# Mutating a nanobody against an Hsp20 family protein

A serine in a short helical stretch of the target, an Hsp20/alpha crystallin family protein from Halobacteriales, lay where the starting nanobody's framework and CDR3 loop converged. All structures here were modeled, so read every binding effect as a prediction, not a measurement.

Target sequence: MTIREIGRSVGSAVLQRVGRAASKVQESKPLPVDLLESDDAYLVVFDAPGATGSDVQVRYAEGAVHVRIDRFRDYYEGFEMLFPGRGLSLDGKADLPTDAVVDANEASATLTEHGTLRVRVPKRAEEKGESDSVSAEA

Starting nanobody: ELQLVESGGGLVQAGGSLTVSCAASGRGFSNYNLGWSRQAPGKERELVAVINTYFMKIYADTVKGRFTISRDNAKNTLYLQMNSLKPEDTAMYYCAAWRPGDPGNKYWGQGTQVTVSG

Predicted starting complex, target first:
């Protein structure tokens, strides 16, 4: 009987349960977020650890930016999972100021290679200033 | 179930522009998140742009401001407009579709080659 087989029969089940509990704790906490404002936009910056663009759902609804990350564990050849402790389904939310007037259809995001998600939500033209037709007038 | 076919690739000079397209066949195109990935020789495939079912767009840093992703659900077509092209953008470009919450199960097209010279 190998050390691997003994580990699987006794310790593996306990470690996996503790790992899944840890994963669930992480999943219950909202993603850290910053909210920023400029003359023409709001910028919402989320931590998006270990996510690729396809793992991320972003939407604007009810005055808030909503983020969902559905990531998965990669396969590592020659390794066995003992402690699946990373959360896989992560959520974040940022309410914009209650008086925000936005052009939600023009919102977009950038996901950096360092795992930062920057969601830009443009203000509507009239909120950009008194010359609300600046681009049309220019 | 969803089949994807890319087109529009070709040779373009640095600084130039090109649009690639992806035609989908099958049911429920509007219910899929869509994306463009690229793979250069000797490199891993990287996702450069995503457009979700709510039309929210997510870009990689390396293409932000130069690339624009869009979708036409009536025509079952995904687009990538590429401007200010650089030699580093040379790659096989692949269209992908996946259901929200299930990014590990993607449908892929066969790819279209984009070559940026100069």

Numbering runs sequentially along each chain, not by an antibody scheme. That serine was target Ser54, touched by binder Leu47, Trp98, Pro103 and Lys106. In the binder's CDR2, Lys57 and Tyr59 paired backbone to backbone with the target strand carrying Ala109 and Leu111. Each round mutated the best design so far and was judged against it, with mutations carried forward only where stated.

Round 1. Y54W+Y59W was predicted to make the nanobody bind more loosely. Both CDR2 tryptophans kept the tyrosines' contacts, with position 54 against target Arg59 and the backbone of 59 bonded to target Ala109 and Leu111. The contacts therefore left the loss unexplained.

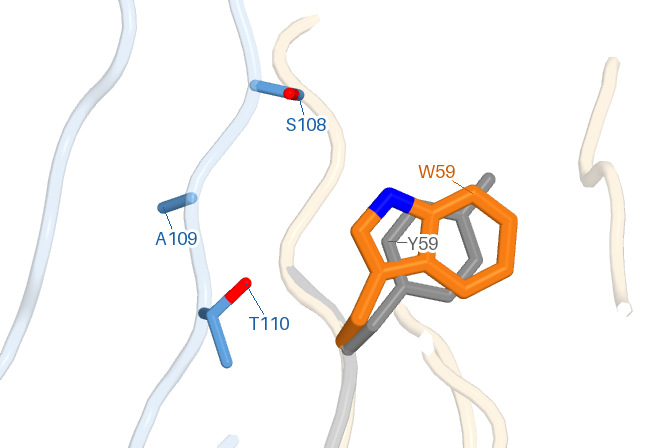
Y59W is shown with the old side chain in gray, the new in orange, and target Ser108, Ala109 and Thr110 in blue. Dashes in these pictures mark polar contacts in a single prediction; the discussion ignores those that don't recur across predictions.

Round 2. N33V+Y54R, compared with the best design so far, produced about equivalent modeled binding. CDR1 position 33 lost a faint touch on target Gln57, position 54 left target Arg59, and binder Pro103 traded target Asp55 for Phe72. Packing against that arginine thus seemed dispensable.

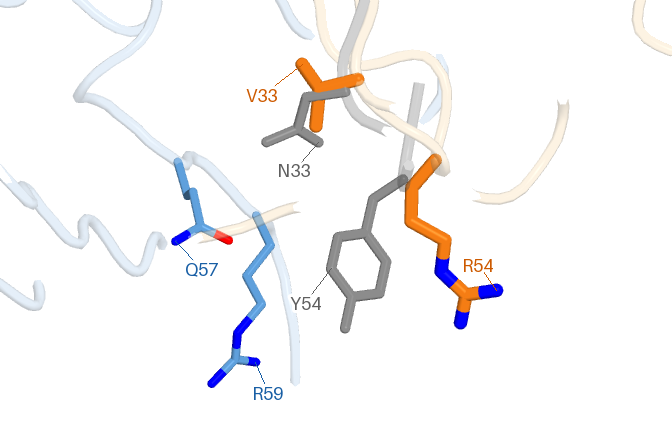
Y54R and N33V are shown with target Gln57 and Arg59.

Round 3. With Y54F+Y59V, the nanobody appeared in the model to bind less tightly. Binder Phe54 still met target Arg59, and binder Val59 kept the strand pairing. Since position 54 had tolerated a more drastic change, suspicion fell on losing binder Tyr59, although no contact showed why.

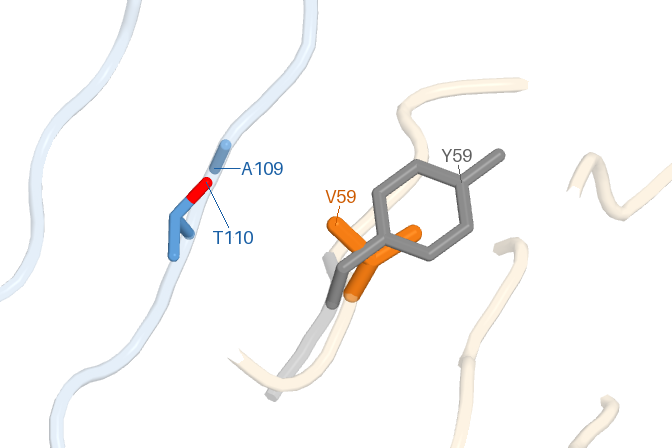
Y59V is shown beside target Ala109 and Thr110.

Round 4. N52T+M56E made predicted binding far weaker. In CDR2, Asn52 had hydrogen-bonded to the backbone of target Val58, while Met56 had lain against target Val58, Arg59, Ala107 and Ser108. The variant could not be placed reliably, so a broken bond or a partly buried charge remained conjecture.

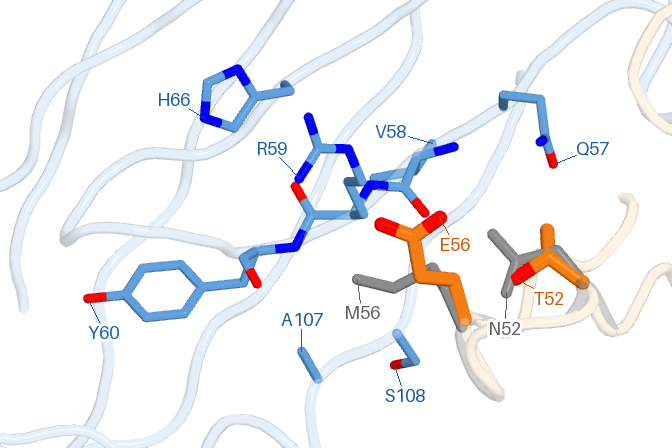
M56E and N52T are overlaid on the earlier design's pose, near target Val58, Arg59, Ala107 and Ser108.

Round 5. As far as computed binding went, N33E+N52Y was highly detrimental. Binder Glu33 found no stable partner, while Tyr52 kept the bond to target Val58 and added packing there and on target Gln57. Elsewhere, binder Asp61 gained a backbone bond but lost its salt bridge to target Arg118, and binder Trp98 lost its bond to target Ser54. The larger ring may have shifted the interface.

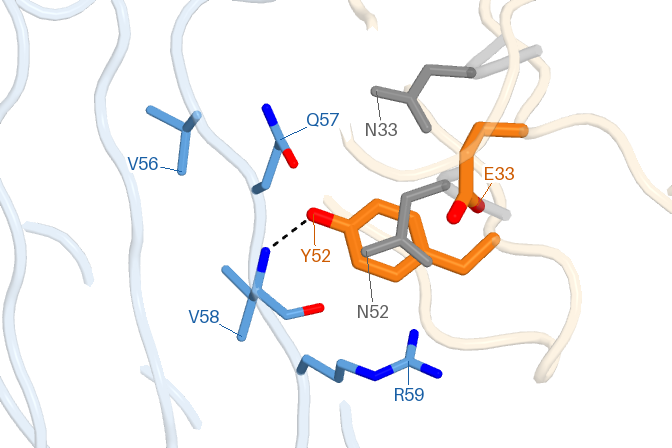
N52Y and N33E appear with target Val56, Gln57, Val58 and Arg59.

Round 6. Once Y54Q+P103K was introduced, binding was expected to weaken. Binder Gln54 only grazed target Arg59. In CDR3, Lys103 added a salt bridge to target Asp55 and reached target Asp70 and Phe72, but binder Trp98 lost its bond to target Ser54. Proline's rigidity may have helped hold the loop in place.

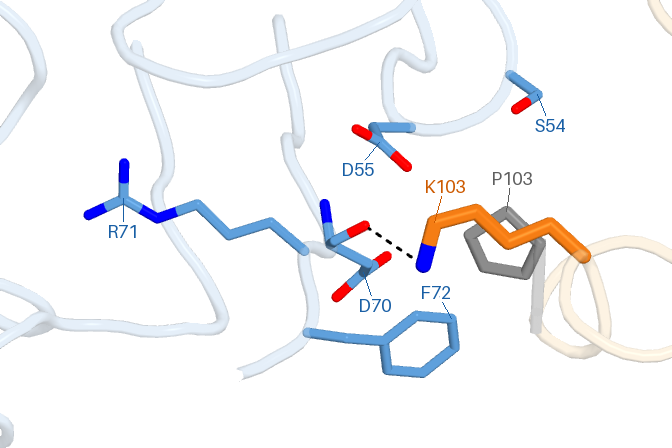
P103K appears among target Ser54, Asp55, Asp70 and Phe72.

Round 7. For I58V+G101E, the prediction was a looser grip. Binder Ile58 had touched target Val56, Val58 and Ala109, whereas the shorter valine reached only the alanine. In CDR3, Glu101 lost glycine's slight contact with target Asp70. An underfilled hydrophobic patch or repulsion between the acids could have been responsible.

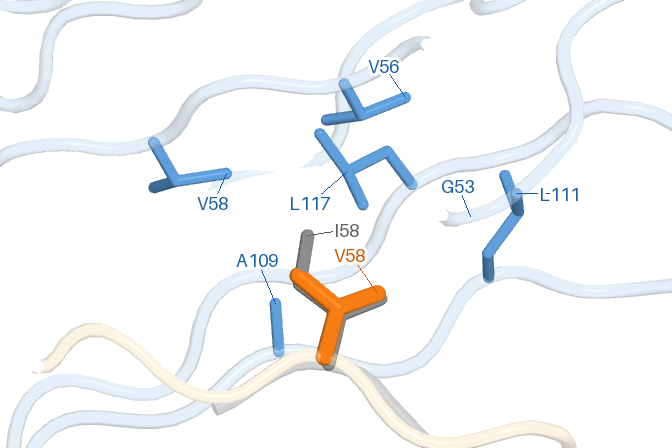
I58V is drawn with target Val56, Val58, Ala109 and Leu111.

Round 8. G101R+G104R, set against the best design so far, produced tighter predicted binding. Binder Arg101 formed a salt bridge with target Asp70, though near the like charge of target Arg68. Binder Arg104 rested on target Phe72, where glycine had made no lasting contact; arginine's flat, charged end generally suits aromatic rings. Either could have helped, and both were carried forward.

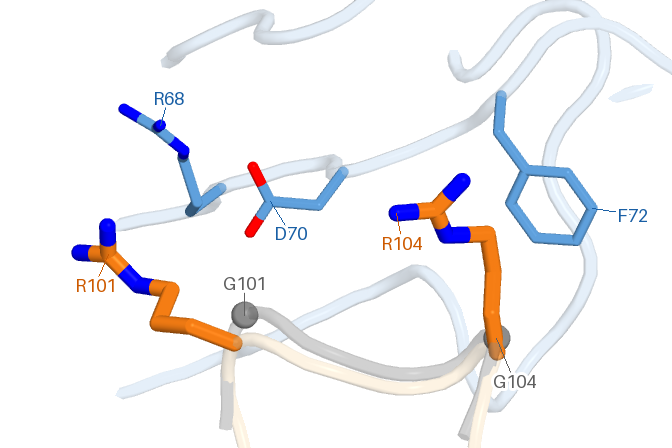
G101R and G104R are drawn with target Arg68, Asp70 and Phe72.

Round 9. With K57Q+I58W, the modeled nanobody appeared to bind far less tightly. The original residues had supplied a backbone bond to target Ala109 and hydrophobic packing beside it. No trustworthy pose emerged, but tryptophan may have been too bulky for isoleucine's place.

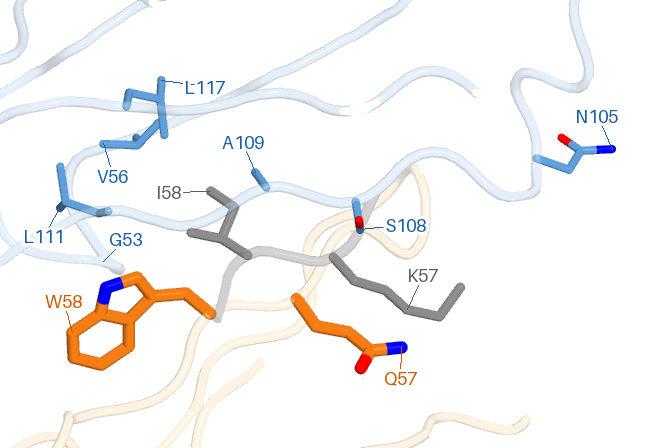
I58W and K57Q are shown near target Val56, Ser108, Ala109 and Leu111.

Round 10. Y54E+W98Q made computed binding much weaker. Binder Glu54 gained a salt bridge with target Arg59, but binder Gln98 scarcely reached target Ser54, which tryptophan had both leaned on and bonded. Binder Val50 and Arg101 also let go of target Gly53 and Asp70, respectively. Removing the large CDR3 ring seemed the likelier cause.

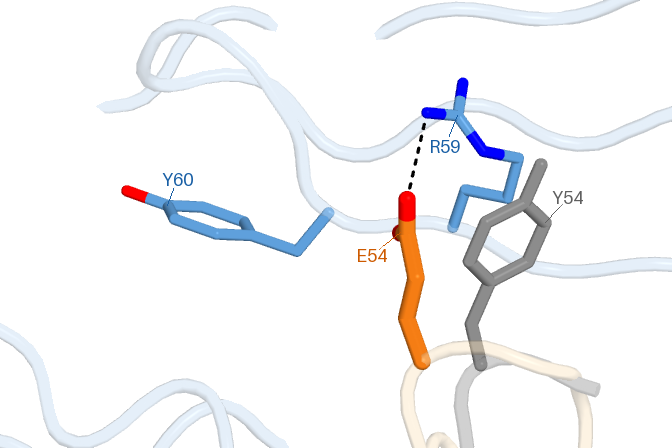
Y54E is shown beside target Arg59 and Tyr60.

Round 11. In terms of predicted binding, K57P+R101G was beneficial. Binder Pro57 kept the backbone bond to target Ala109 and added packing on target Ser108, perhaps also stiffening CDR2. Restoring binder Gly101 removed both the attraction to target Asp70 and the repulsion from target Arg68, suggesting that the salt bridge had been expendable. Both mutations were kept, alongside G104R.

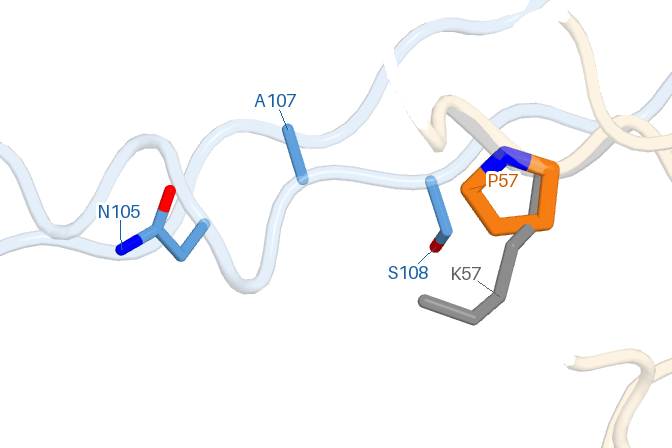
K57P appears with target Asn105, Ala107 and Ser108.

Round 12. When P57N+P103S was introduced, binding was predicted to weaken. Binder Asn57 held the backbone bond but lost target Ser108, and binder Ser103 exchanged packing on target Phe72 for a hydrogen bond to target Asp55. CDR2 contacts also shifted, with Phe55 engaging the target while Asn52 and Tyr54 let go. Either proline may have been supporting the fit.

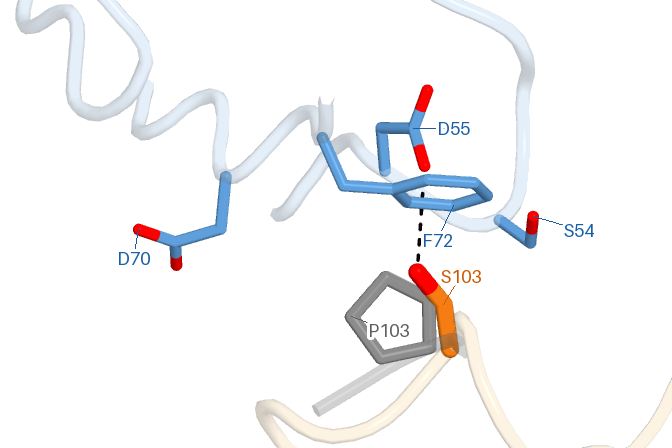
P103S appears with target Ser54, Asp55, Asp70 and Phe72.

Round 13. For W98D+R104M, the model indicated far looser binding. Neither new residue held on to the target, whereas the old pair had touched target Ser54 and Phe72. Binder Pro103 and Lys106 lost the serine too, suggesting that much of CDR3 had disengaged.

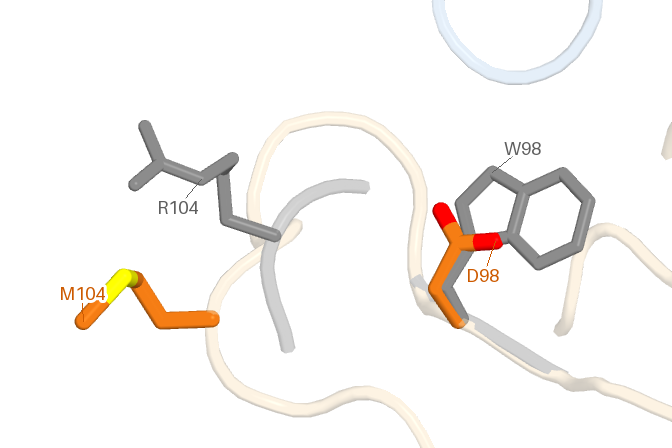
R104M and W98D are shown with the old binder laid onto the new pose and no target residue near enough to draw.

Round 14. N52F+Y59K, relative to the best design so far, produced much looser computed binding. Binder Lys59 preserved the strand pairing, but Phe52, with no polar side-chain group, lost the bond to target Val58. Binder Val50, Tyr54 and Pro57 lost packing as Phe55 gained it, again hinting that a ring at 52 disturbed the fit.

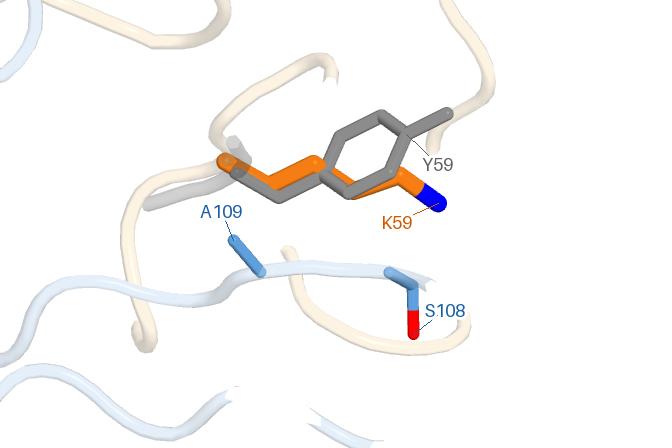
Y59K is drawn beside target Ser108 and Ala109.

Round 15. With N33S+I58L, the nanobody appeared about as tightly bound in the prediction. Binder Ser33 gave up a marginal contact with target Gln57. Binder Leu58 retained target Val56 and Ala109 but not Val58, and binder Val50 left target Gly53. A hydrophobic side chain of isoleucine's size seemed adequate, but the pair was not adopted.

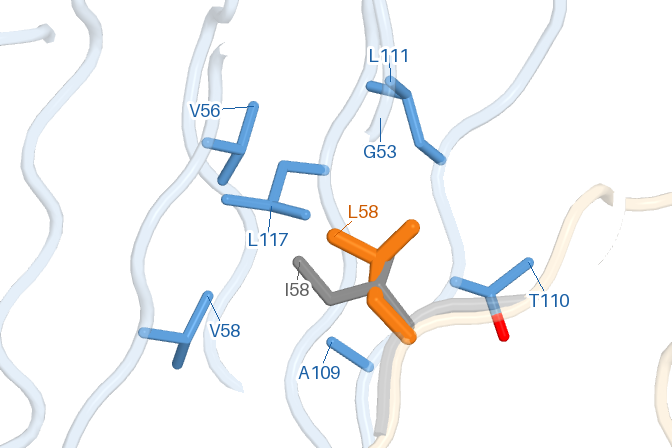
I58L is drawn among target Gly53, Val56, Val58 and Ala109.

Round 16. P57R+R104K made modeled binding weaker. Binder Arg57 kept the bond to target Ala109 without proline's packing on target Ser108, while binder Lys104 still touched target Phe72. The cost may have come from losing proline, or from lysine suiting the aromatic ring less well.

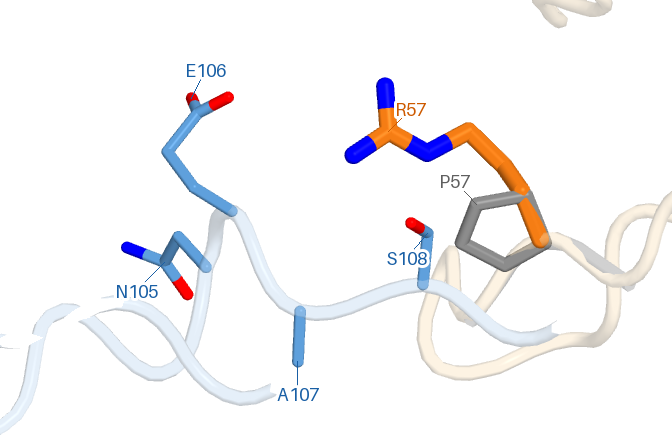
P57R is shown near target Asn105, Glu106, Ala107 and Ser108.

Round 17. As for expected binding, V50Q+P57I was strongly detrimental. In CDR2, Gln50 added hydrogen bonds to the backbone of target Gly53 and Ser54, but binder Leu47 lost both residues, perhaps crowded out by the longer side chain. Binder Ile57 lost target Ser108, and binder Asp61 came away from target Thr112.

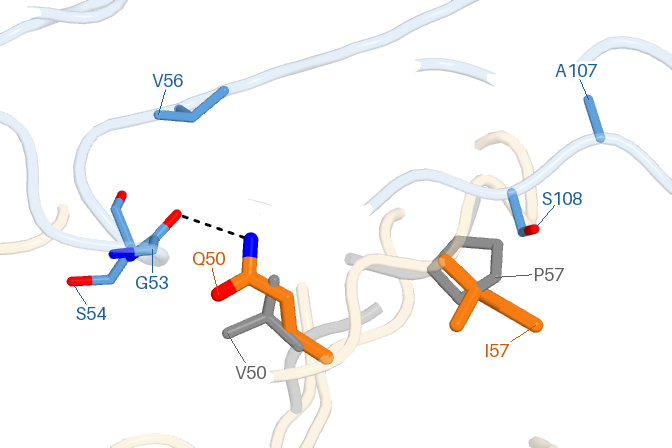
V50Q and P57I are shown with target Gly53, Ser54, Ala107 and Ser108.

The best design overall came from round 11. It differed from the start by K57P+G104R and was predicted to bind far more tightly, with a confidently modeled interface.

Final nanobody: ELQLVESGGGLVQAGGSLTVSCAASGRGFSNYNLGWSRQAPGKERELVAVINTYFMPIYADTVKGRFTISRDNAKNTLYLQMNSLKPEDTAMYYCAAWRPGDPRNKYWGQGTQVTVSG

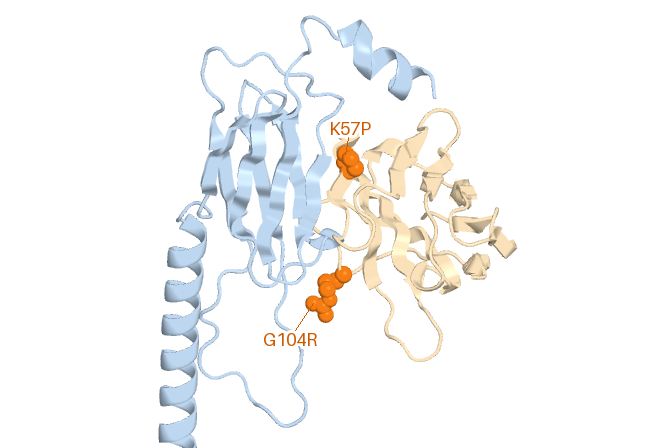
The whole final complex shows the target in pale blue, the binder in pale orange, and side chains changed from the start as orange spheres.

Because mutations came in pairs, the preferences at single positions remained inferences. Along the target's strands, the predictions favored a CDR2 that paired with target Ala109 and Leu111, using proline at binder position 57, a medium-sized hydrophobic residue at 58 and tyrosine at 59. They also favored retaining the binder's compact, hydrogen-bonding Asn52 and nonpolar Met56.

Around target Gly53 and Ser54, the predictions favored hydrophobic packing from binder Leu47, Val50 and Trp98, with binder Pro103 and Arg104 against target Phe72. Binder positions 33 and 54 seemed more permissive, and glycine sufficed at 101. The changes to avoid were rings at 52, a much larger or a smaller residue at 58, polar replacements for Trp98, and new salt bridges or hydrogen bonds gained at the expense of the existing hold on the target's helix.